Nanobody designs against a PBCV-specific basic adaptor domain

The binder, a 121-residue nanobody, covers a surface of loops and adjoining helices on the PBCV-specific basic adaptor domain-containing protein from Phycodnaviridae. All structures and binding effects here come from computer modelling, and none is measured.

Target sequence: MTTLYSMVVHLYKLKSGPKKFKAEFIDDKTKKKVKTVQFGARGYEDYTIHKDPERYRRYKDRHREKENWTRAGRHTAGFWSRWLLWSDPSFSKALKITEDKLGDKIVYKH

Starting nanobody, numbered sequentially like the target: QVQLVESGGGLVQAGGSLRLSCAASGFTIGDYVNRWYRQAPGKEREWVAAIGAGTNKTYYADSVKGRFTISRDNAKNTVYLQMNSLKPEDTAVYYCNVDTDPYSDNEDQYWGQGTQVTVSA

Co-folded model of the target and the binder:
């Protein structure tokens, strides 16, 4: 039997601590938080900030063999960094790309 | 080989100041984010401050803002934590940290041995 799960991810930009972002996976039926992923080390520039295609290429080369960038990897910092921080120089476009790769709704909590 | 060595800890009265140093070898400290953490007895290690990769932008935990200053001297390959207006609750072992690959689950983090800071009432 295949059960369809409805998850909503609440995405936060963190104001303090070693990471810039937090993704909370919420079961849409129970409203319970199932998983939290923190990602994006504070103090490093990501692609949405530096917008440099050469740094983008180097990032992909360094991380491709280490990380699972598919939906199966969605509970890892590497997945979120790849798609939200290192897919497009525009944050808003990167967010849409991330939602597509994730397959779950993202609610960005400014 | 990558190495971080902290120094400058000690015993100080409340209201006093200390400067911690973190001397790095085996890499160029300015290329990476450098952080300070602390761990008080019976508590989990907590983040205190960070200084940005390639920049002088600094970041602080709310508990130390306005009292602590992180800085970096690239010529000496050293990171500092200036601690002013010290309180007994600042008593902890302070650790220097560098994160050379921050975007993956296989983070390459390096830690110093720690230096004890004790603030008496």

At the start, binder V33, A53, D99 and P102 gather around target Y44, and binder Y59 lies against target R42 and G43. Binder R35 and W47 meet target P18. From CDR3, D101 hydrogen-bonds to target H63 and Y103 rests on target Y59 and W86. Substitutions are always in the binder, and each set is made on the best design so far, the working design.

Design 1. Y32F/Y59F/D105K/N106L underperforms the start in silico. Both phenylalanines keep the tyrosines' contacts, and position 106 stays clear of the target. Binder D105 grazes target E67 and A77, whereas K105 grazes K19 and A77. Bringing two lysines together may be unfavourable, though the four changes cannot be separated.

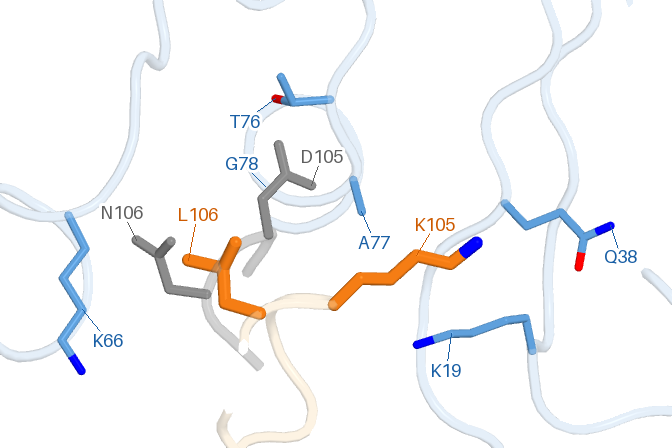
D105K and N106L with target K19, K66, T76 and A77, showing old side chains in gray, new ones in orange and target residues in blue. Dashes in these pictures mark polar contacts in a single prediction; the description keeps to bonds found in a majority of the models.

Design 2. G52Y/D99Y/D101N/Y103H scores far below the start. No reliable pose emerges, so the new contacts are unknown. Three of the replaced residues engage target Y44, H63, Y59 and W86. The fourth, binder G52, sits beside target G43, where an aromatic ring might not fit.

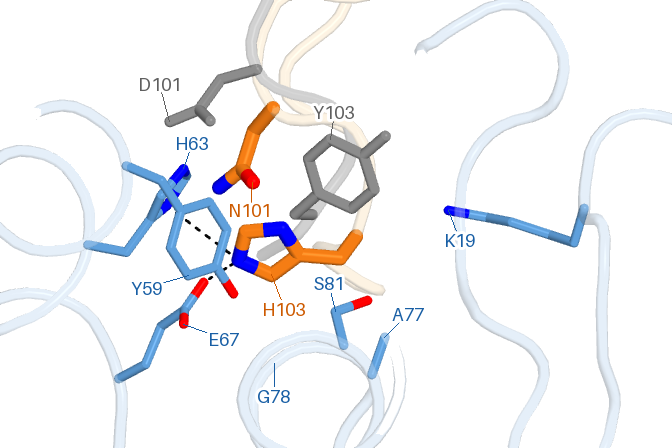
Y103H and D101N with target Y59, H63, E67 and S81.

Design 3. G52Q/P102A is predicted to destabilize the complex severely. Again the binder cannot be placed with confidence. Alanine replaces a proline that lies against target Y44, and glutamine adds bulk next to target G43. Position 52 is the one site shared with design 2, which suggests crowding without proving it.

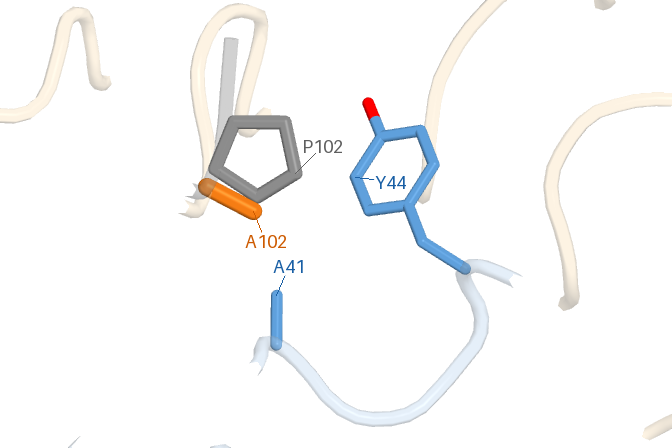
P102A with target A41 and Y44.

Design 4. P102G/D108E outperforms the start in silico and becomes the working design. Binder G102 trades proline's contact with target Y44 for a backbone-to-backbone hydrogen bond with target A41. Binder Y103 gains a backbone hydrogen bond to target S81 and a contact with L85. Position 108 has no lasting contact either way, so the likelier cause is glycine, which has the backbone NH and flexibility that proline lacks.

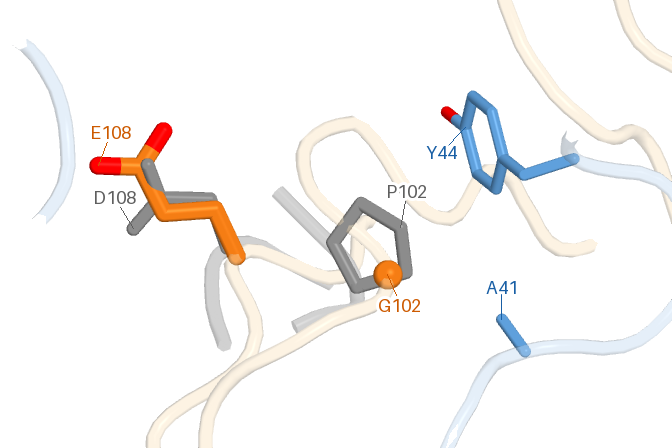
P102G and D108E with target A41 and Y44.

Design 5. With V33K/G102V, the modelled interaction gets much weaker. The pose is too uncertain to interpret. Binder V33 normally nestles against target G43 and Y44, a spot that may not suit a long, charged lysine. A branched valine at 102 could also hinder the backbone's approach to target A41.

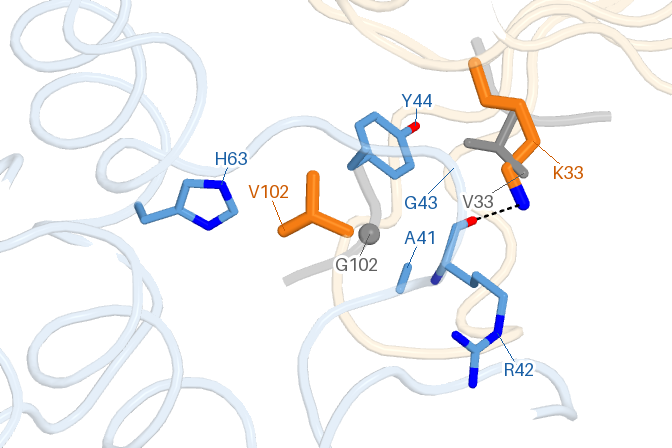
G102V and V33K with target A41, G43 and Y44.

Design 6. Y32F/Y103N is predicted to be neutral and is not kept. Position 32 still only brushes target Y44. Binder Y103 fills a broad site that includes target Y44, Y59, L85 and W86, while N103 instead hydrogen-bonds to target Y59, H63, E67 and S81. These polar contacts may compensate for the missing ring.

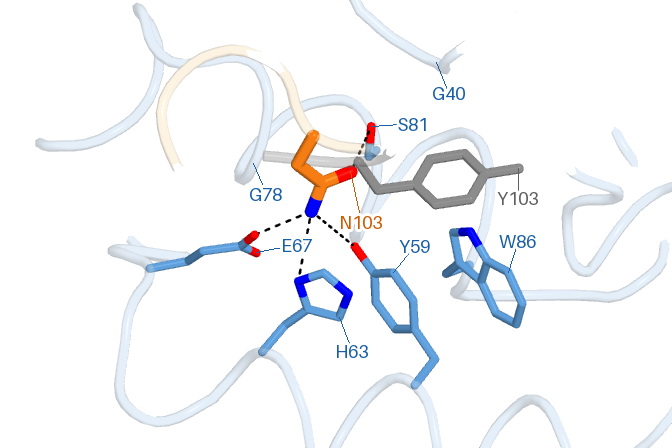
Y103N with target Y59, H63, E67, S81 and W86.

Design 7. G52Y/A53I/D101E underperforms the working design in silico by a wide margin. It yields no trustworthy pose. Two substitutions add bulk where binder A53 pairs its backbone with target G43. The third lengthens an aspartate that already reaches target H63 and K66. Crowding near G43 is again a plausible explanation.

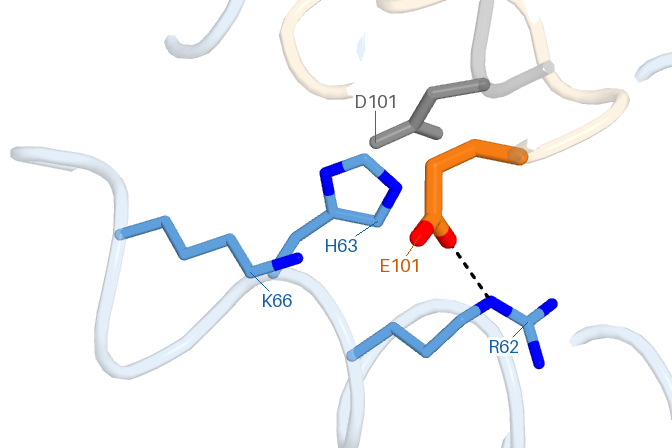
D101E with target R62, H63 and K66.

Design 8. D31T/T100V/E107D is predicted to stabilize the complex, and all three substitutions are carried forward. Binder positions 31 and 100 remain at the fringe of target Y44, and the shorter acid at 107 keeps the salt bridge to target K19. The one new feature, binder R35 nearing the like-charged K19, should not help. The contacts do not explain this gain.

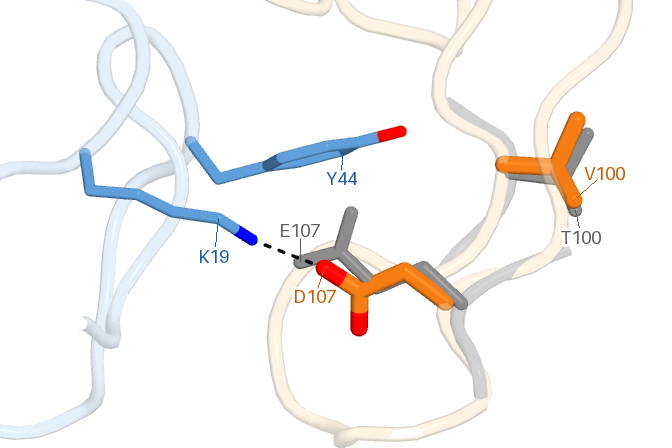
E107D and T100V with target K19 and Y44.

Design 9. Y103H/S104G scores level with the working design, which stays in place. Binder H103 covers less of the target than tyrosine but still meets Y44, Y59, W86 and S81. G104 gives up serine's hydrogen bond to target E67. Binder D105 leaves target T76 and A77 to hydrogen-bond with E67 and G78, and D107 loses its salt bridge to target K19. The gains and losses appear to cancel.

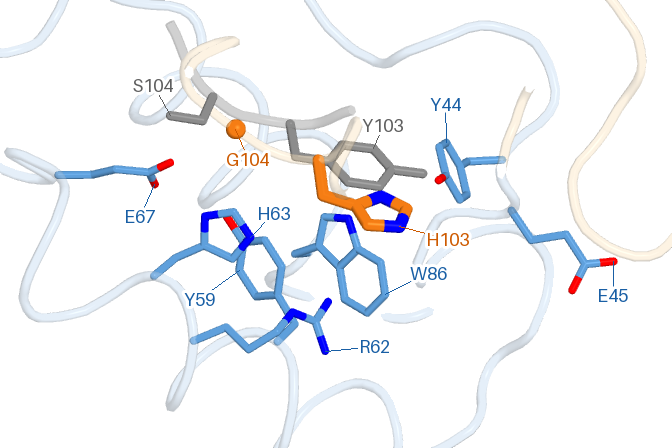
Y103H and S104G with target Y44, Y59, E67 and W86.

Design 10. S104D/D107M is predicted to be deleterious. Binder D104 gains a backbone hydrogen bond to target K19 but puts a negative charge beside target E67, serine's former partner. M107 cannot form the salt bridge to K19, and binder D105 loses contacts with target T76 and A77. Design 9 loses that bridge with no net cost, so repulsion from E67 may contribute here.

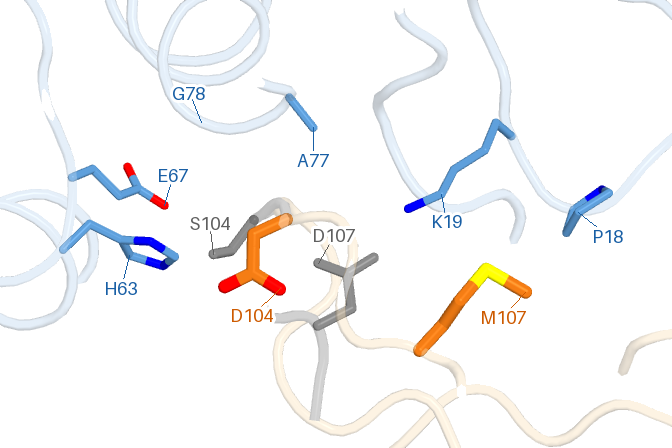
S104D and D107M with target K19, E67 and A77.

Design 11. D99L/Y103H/D105Q leaves the modelled interaction about as strong as before and is set aside. Binder L99 keeps the backbone hydrogen bond to target Y44 and adds nonpolar contact with it. H103 holds the aromatic site but lacks the bond to target S81. Q105 stays against target T76, exchanging a hydrogen bond to A77 for one to E67.

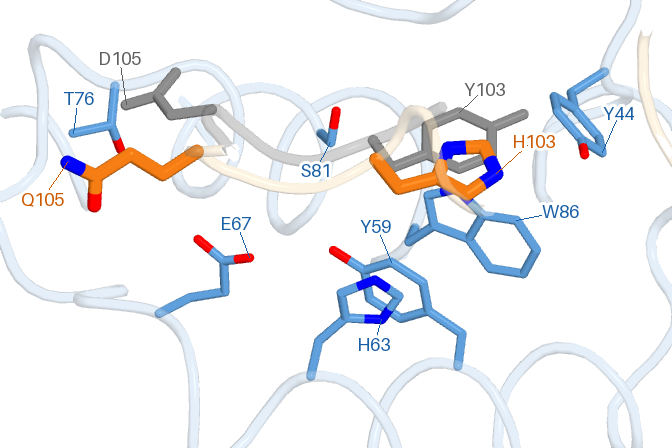
Y103H and D105Q with target Y59, E67, T76 and W86.

Design 12. Y59F/D99L/Y103H/S104G scores above the working design and replaces it. Binder F59 keeps the contact with target R42 and G43, and L99 leans on target Y44. H103 retains target Y44, Y59, W86 and S81. With serine gone from 104, binder D105 takes up target E67 through a backbone hydrogen bond, despite their like charges. Binder R35 withdraws from target P18 and K19, while the D107 salt bridge survives. Relative to the neutral design 9, the additions are Y59F and D99L, so one or both probably help in this setting.

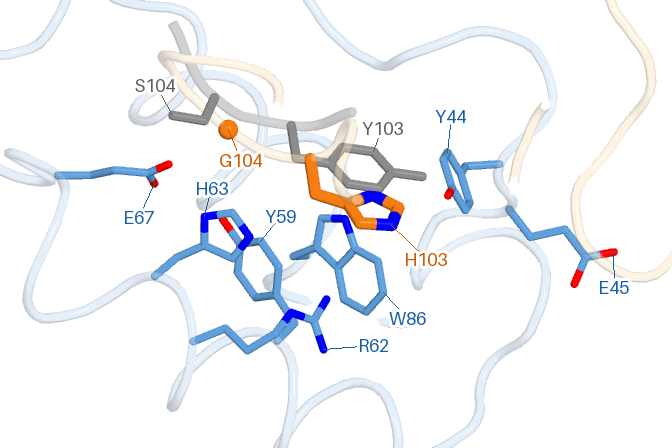
Y103H and S104G with target Y44, Y59, H63, E67 and W86.

Design 13. For G52L/F59K/L99M, the predicted effect is strongly deleterious. The model finds no convincing pose. Lysine at binder position 59 would face the positive target R42, and methionine alters the side chain resting on target Y44. Still, every replacement of binder G52, whether aromatic, polar or aliphatic, coincides with a lost pose, which points to a lack of room.

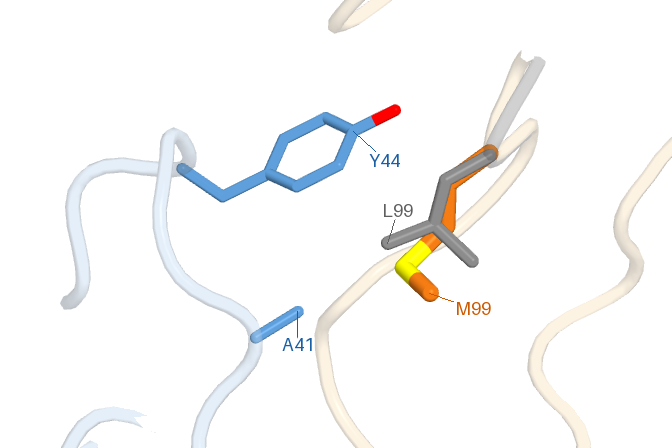
L99M with target A41 and Y44.

Design 14. T31N/F59Y/G102W makes the modelled interaction weaker. Positions 31 and 59 keep their contacts. Binder W102 lies against target A41 and Y44 but lacks glycine's backbone bond to A41. Its neighbours also let go: V100 and H103 of target Y44, and D101 of target H63. A new salt bridge from binder D101 to target K66 apparently does not repay this disturbance.

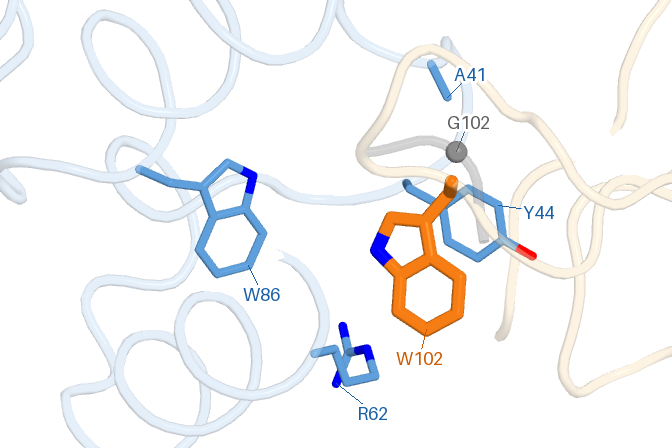
G102W with target A41, Y44, R62 and W86.

Design 15. Y32H/G102N scores below the working design. Binder H32 gains a hydrogen bond to target Y44, but N102 touches target A41 without the backbone bond. Binder H103 moves toward target H63 and loses Y44, S81 and W86. Even a modest side chain at 102 seems able to unseat the next residue.

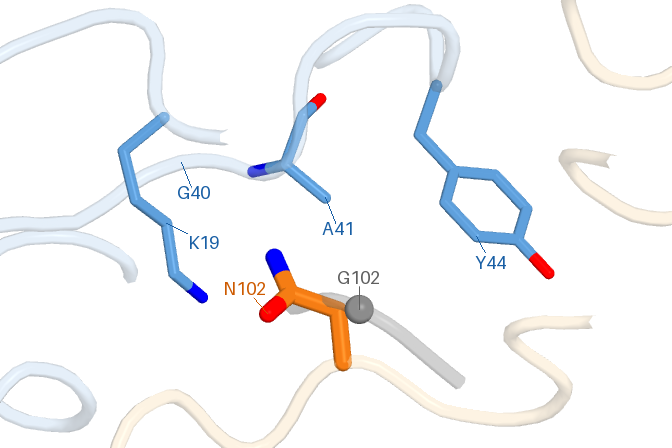
G102N with target G40, A41 and Y44.

Design 16. G102R/H103Y is predicted to destabilize the complex. Binder R102 contacts target Y44 in place of bonding to A41, and Y103 shifts from Y44 toward target R62 and H63. Binder D101 loses both R62 and H63, and V100 loses its backbone bond to Y44. Tyrosine at 103 sits well in earlier designs, so arginine is the likelier cause.

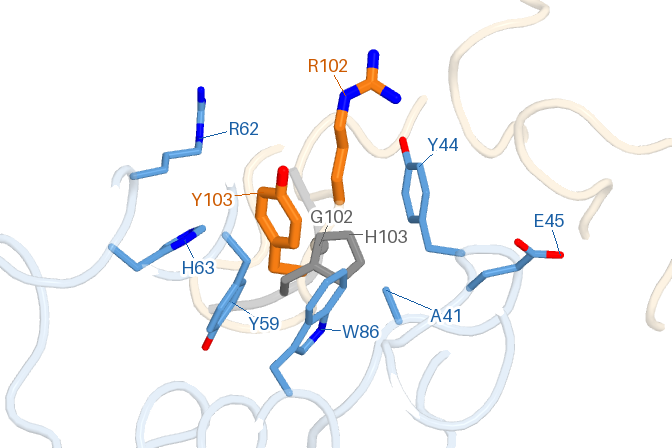
H103Y and G102R with target A41, Y44, R62 and H63.

Design 17. R35A/V100A/G102D/D107N scores far below the working design. Binder D102 keeps the backbone bond to target A41 and takes over target R62 and H63 from binder D101. Meanwhile L99 and A100 loosen their hold on target Y44, N107 loses the salt bridge to target K19, and A35 is out of contact. The A41 bond alone is evidently not enough, though the cost cannot be assigned to one substitution.

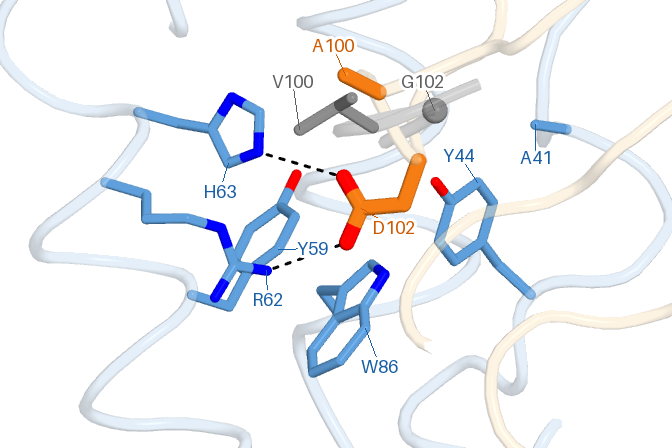
G102D and V100A with target A41, Y44, R62 and H63.

Design 18. G30R/H103Y/N106D makes no appreciable difference in silico and is not adopted. Binder positions 30 and 106 stay off the target. Y103 reproduces histidine's contacts with target Y44, Y59, W86 and S81. The two rings thus seem interchangeable beside G102, which further implicates arginine in design 16.

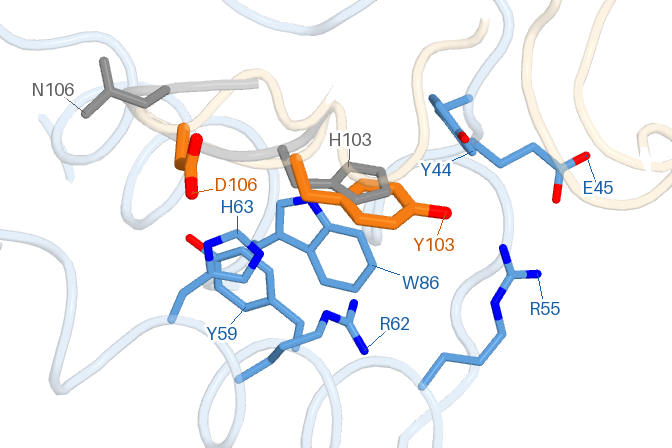
H103Y and N106D with target Y44, Y59 and W86.

Design 19. V33M/L99I greatly underperforms the working design in silico. No dependable pose remains. Both original residues press on target Y44 and bond to it through the backbone. The replacements are still hydrophobic, so shape may be the problem: methionine is longer than valine, and isoleucine branches closer to the backbone than leucine.

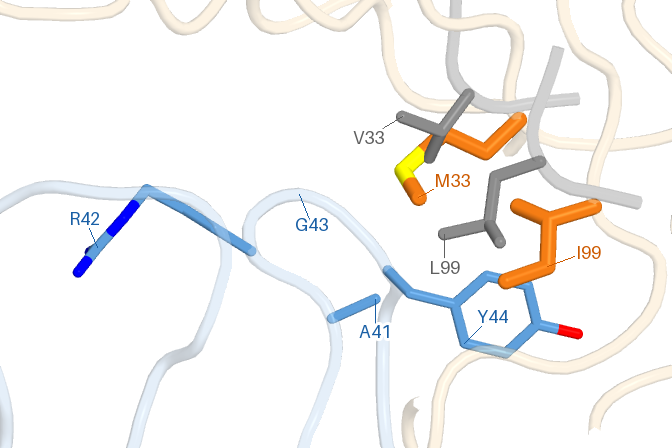
V33M and L99I with target G43 and Y44.

Design 12 is the best overall, scoring far above the start with a confidently modelled interface. It carries D31T/Y59F/D99L/T100V/P102G/Y103H/S104G/E107D/D108E.

Final sequence: QVQLVESGGGLVQAGGSLRLSCAASGFTIGTYVNRWYRQAPGKEREWVAAIGAGTNKTFYADSVKGRFTISRDNAKNTVYLQMNSLKPEDTAVYYCNVLVDGHGDNDEQYWGQGTQVTVSA

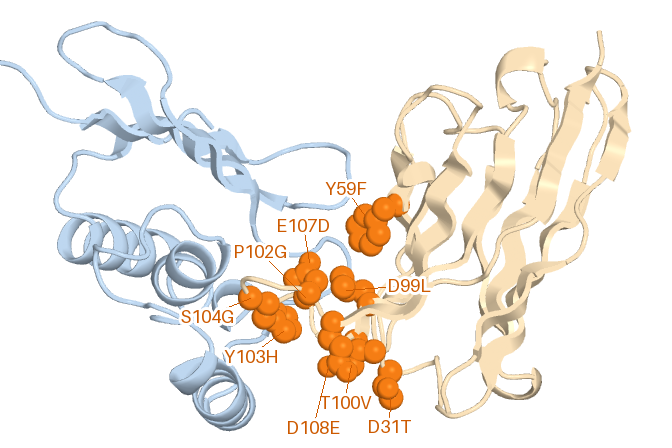
The final complex, with the target in pale blue, the binder in pale orange and side chains that differ from the start as orange spheres.

The predictions favor a binder that fits closely around the target loop from A41 to Y44, combining backbone hydrogen bonds with compact side chains. Binder V33, A53, L99 and V100 surround target Y44, while F59 covers target R42 and G43 and W47 covers target G17 and P18. Glycine is preferred at binder position 102, where it bonds to target A41 and appears to keep the neighbouring residues seated. Position 103 takes histidine or tyrosine against target Y44, Y59 and W86, and a hydrogen-bonding asparagine is also tolerated. Acids at binder positions 101 and 107 complement target R62, H63 and K19, and D105 adds hydrogen bonds to target E67, T76 and G78.

The predictions disfavor a side chain at binder position 52 or 102, a longer residue at 33, and probably an acid at 104 beside target E67. Each of these was tested only alongside other substitutions, so the warnings are firmest at 52 and 102, where the pattern repeats most often.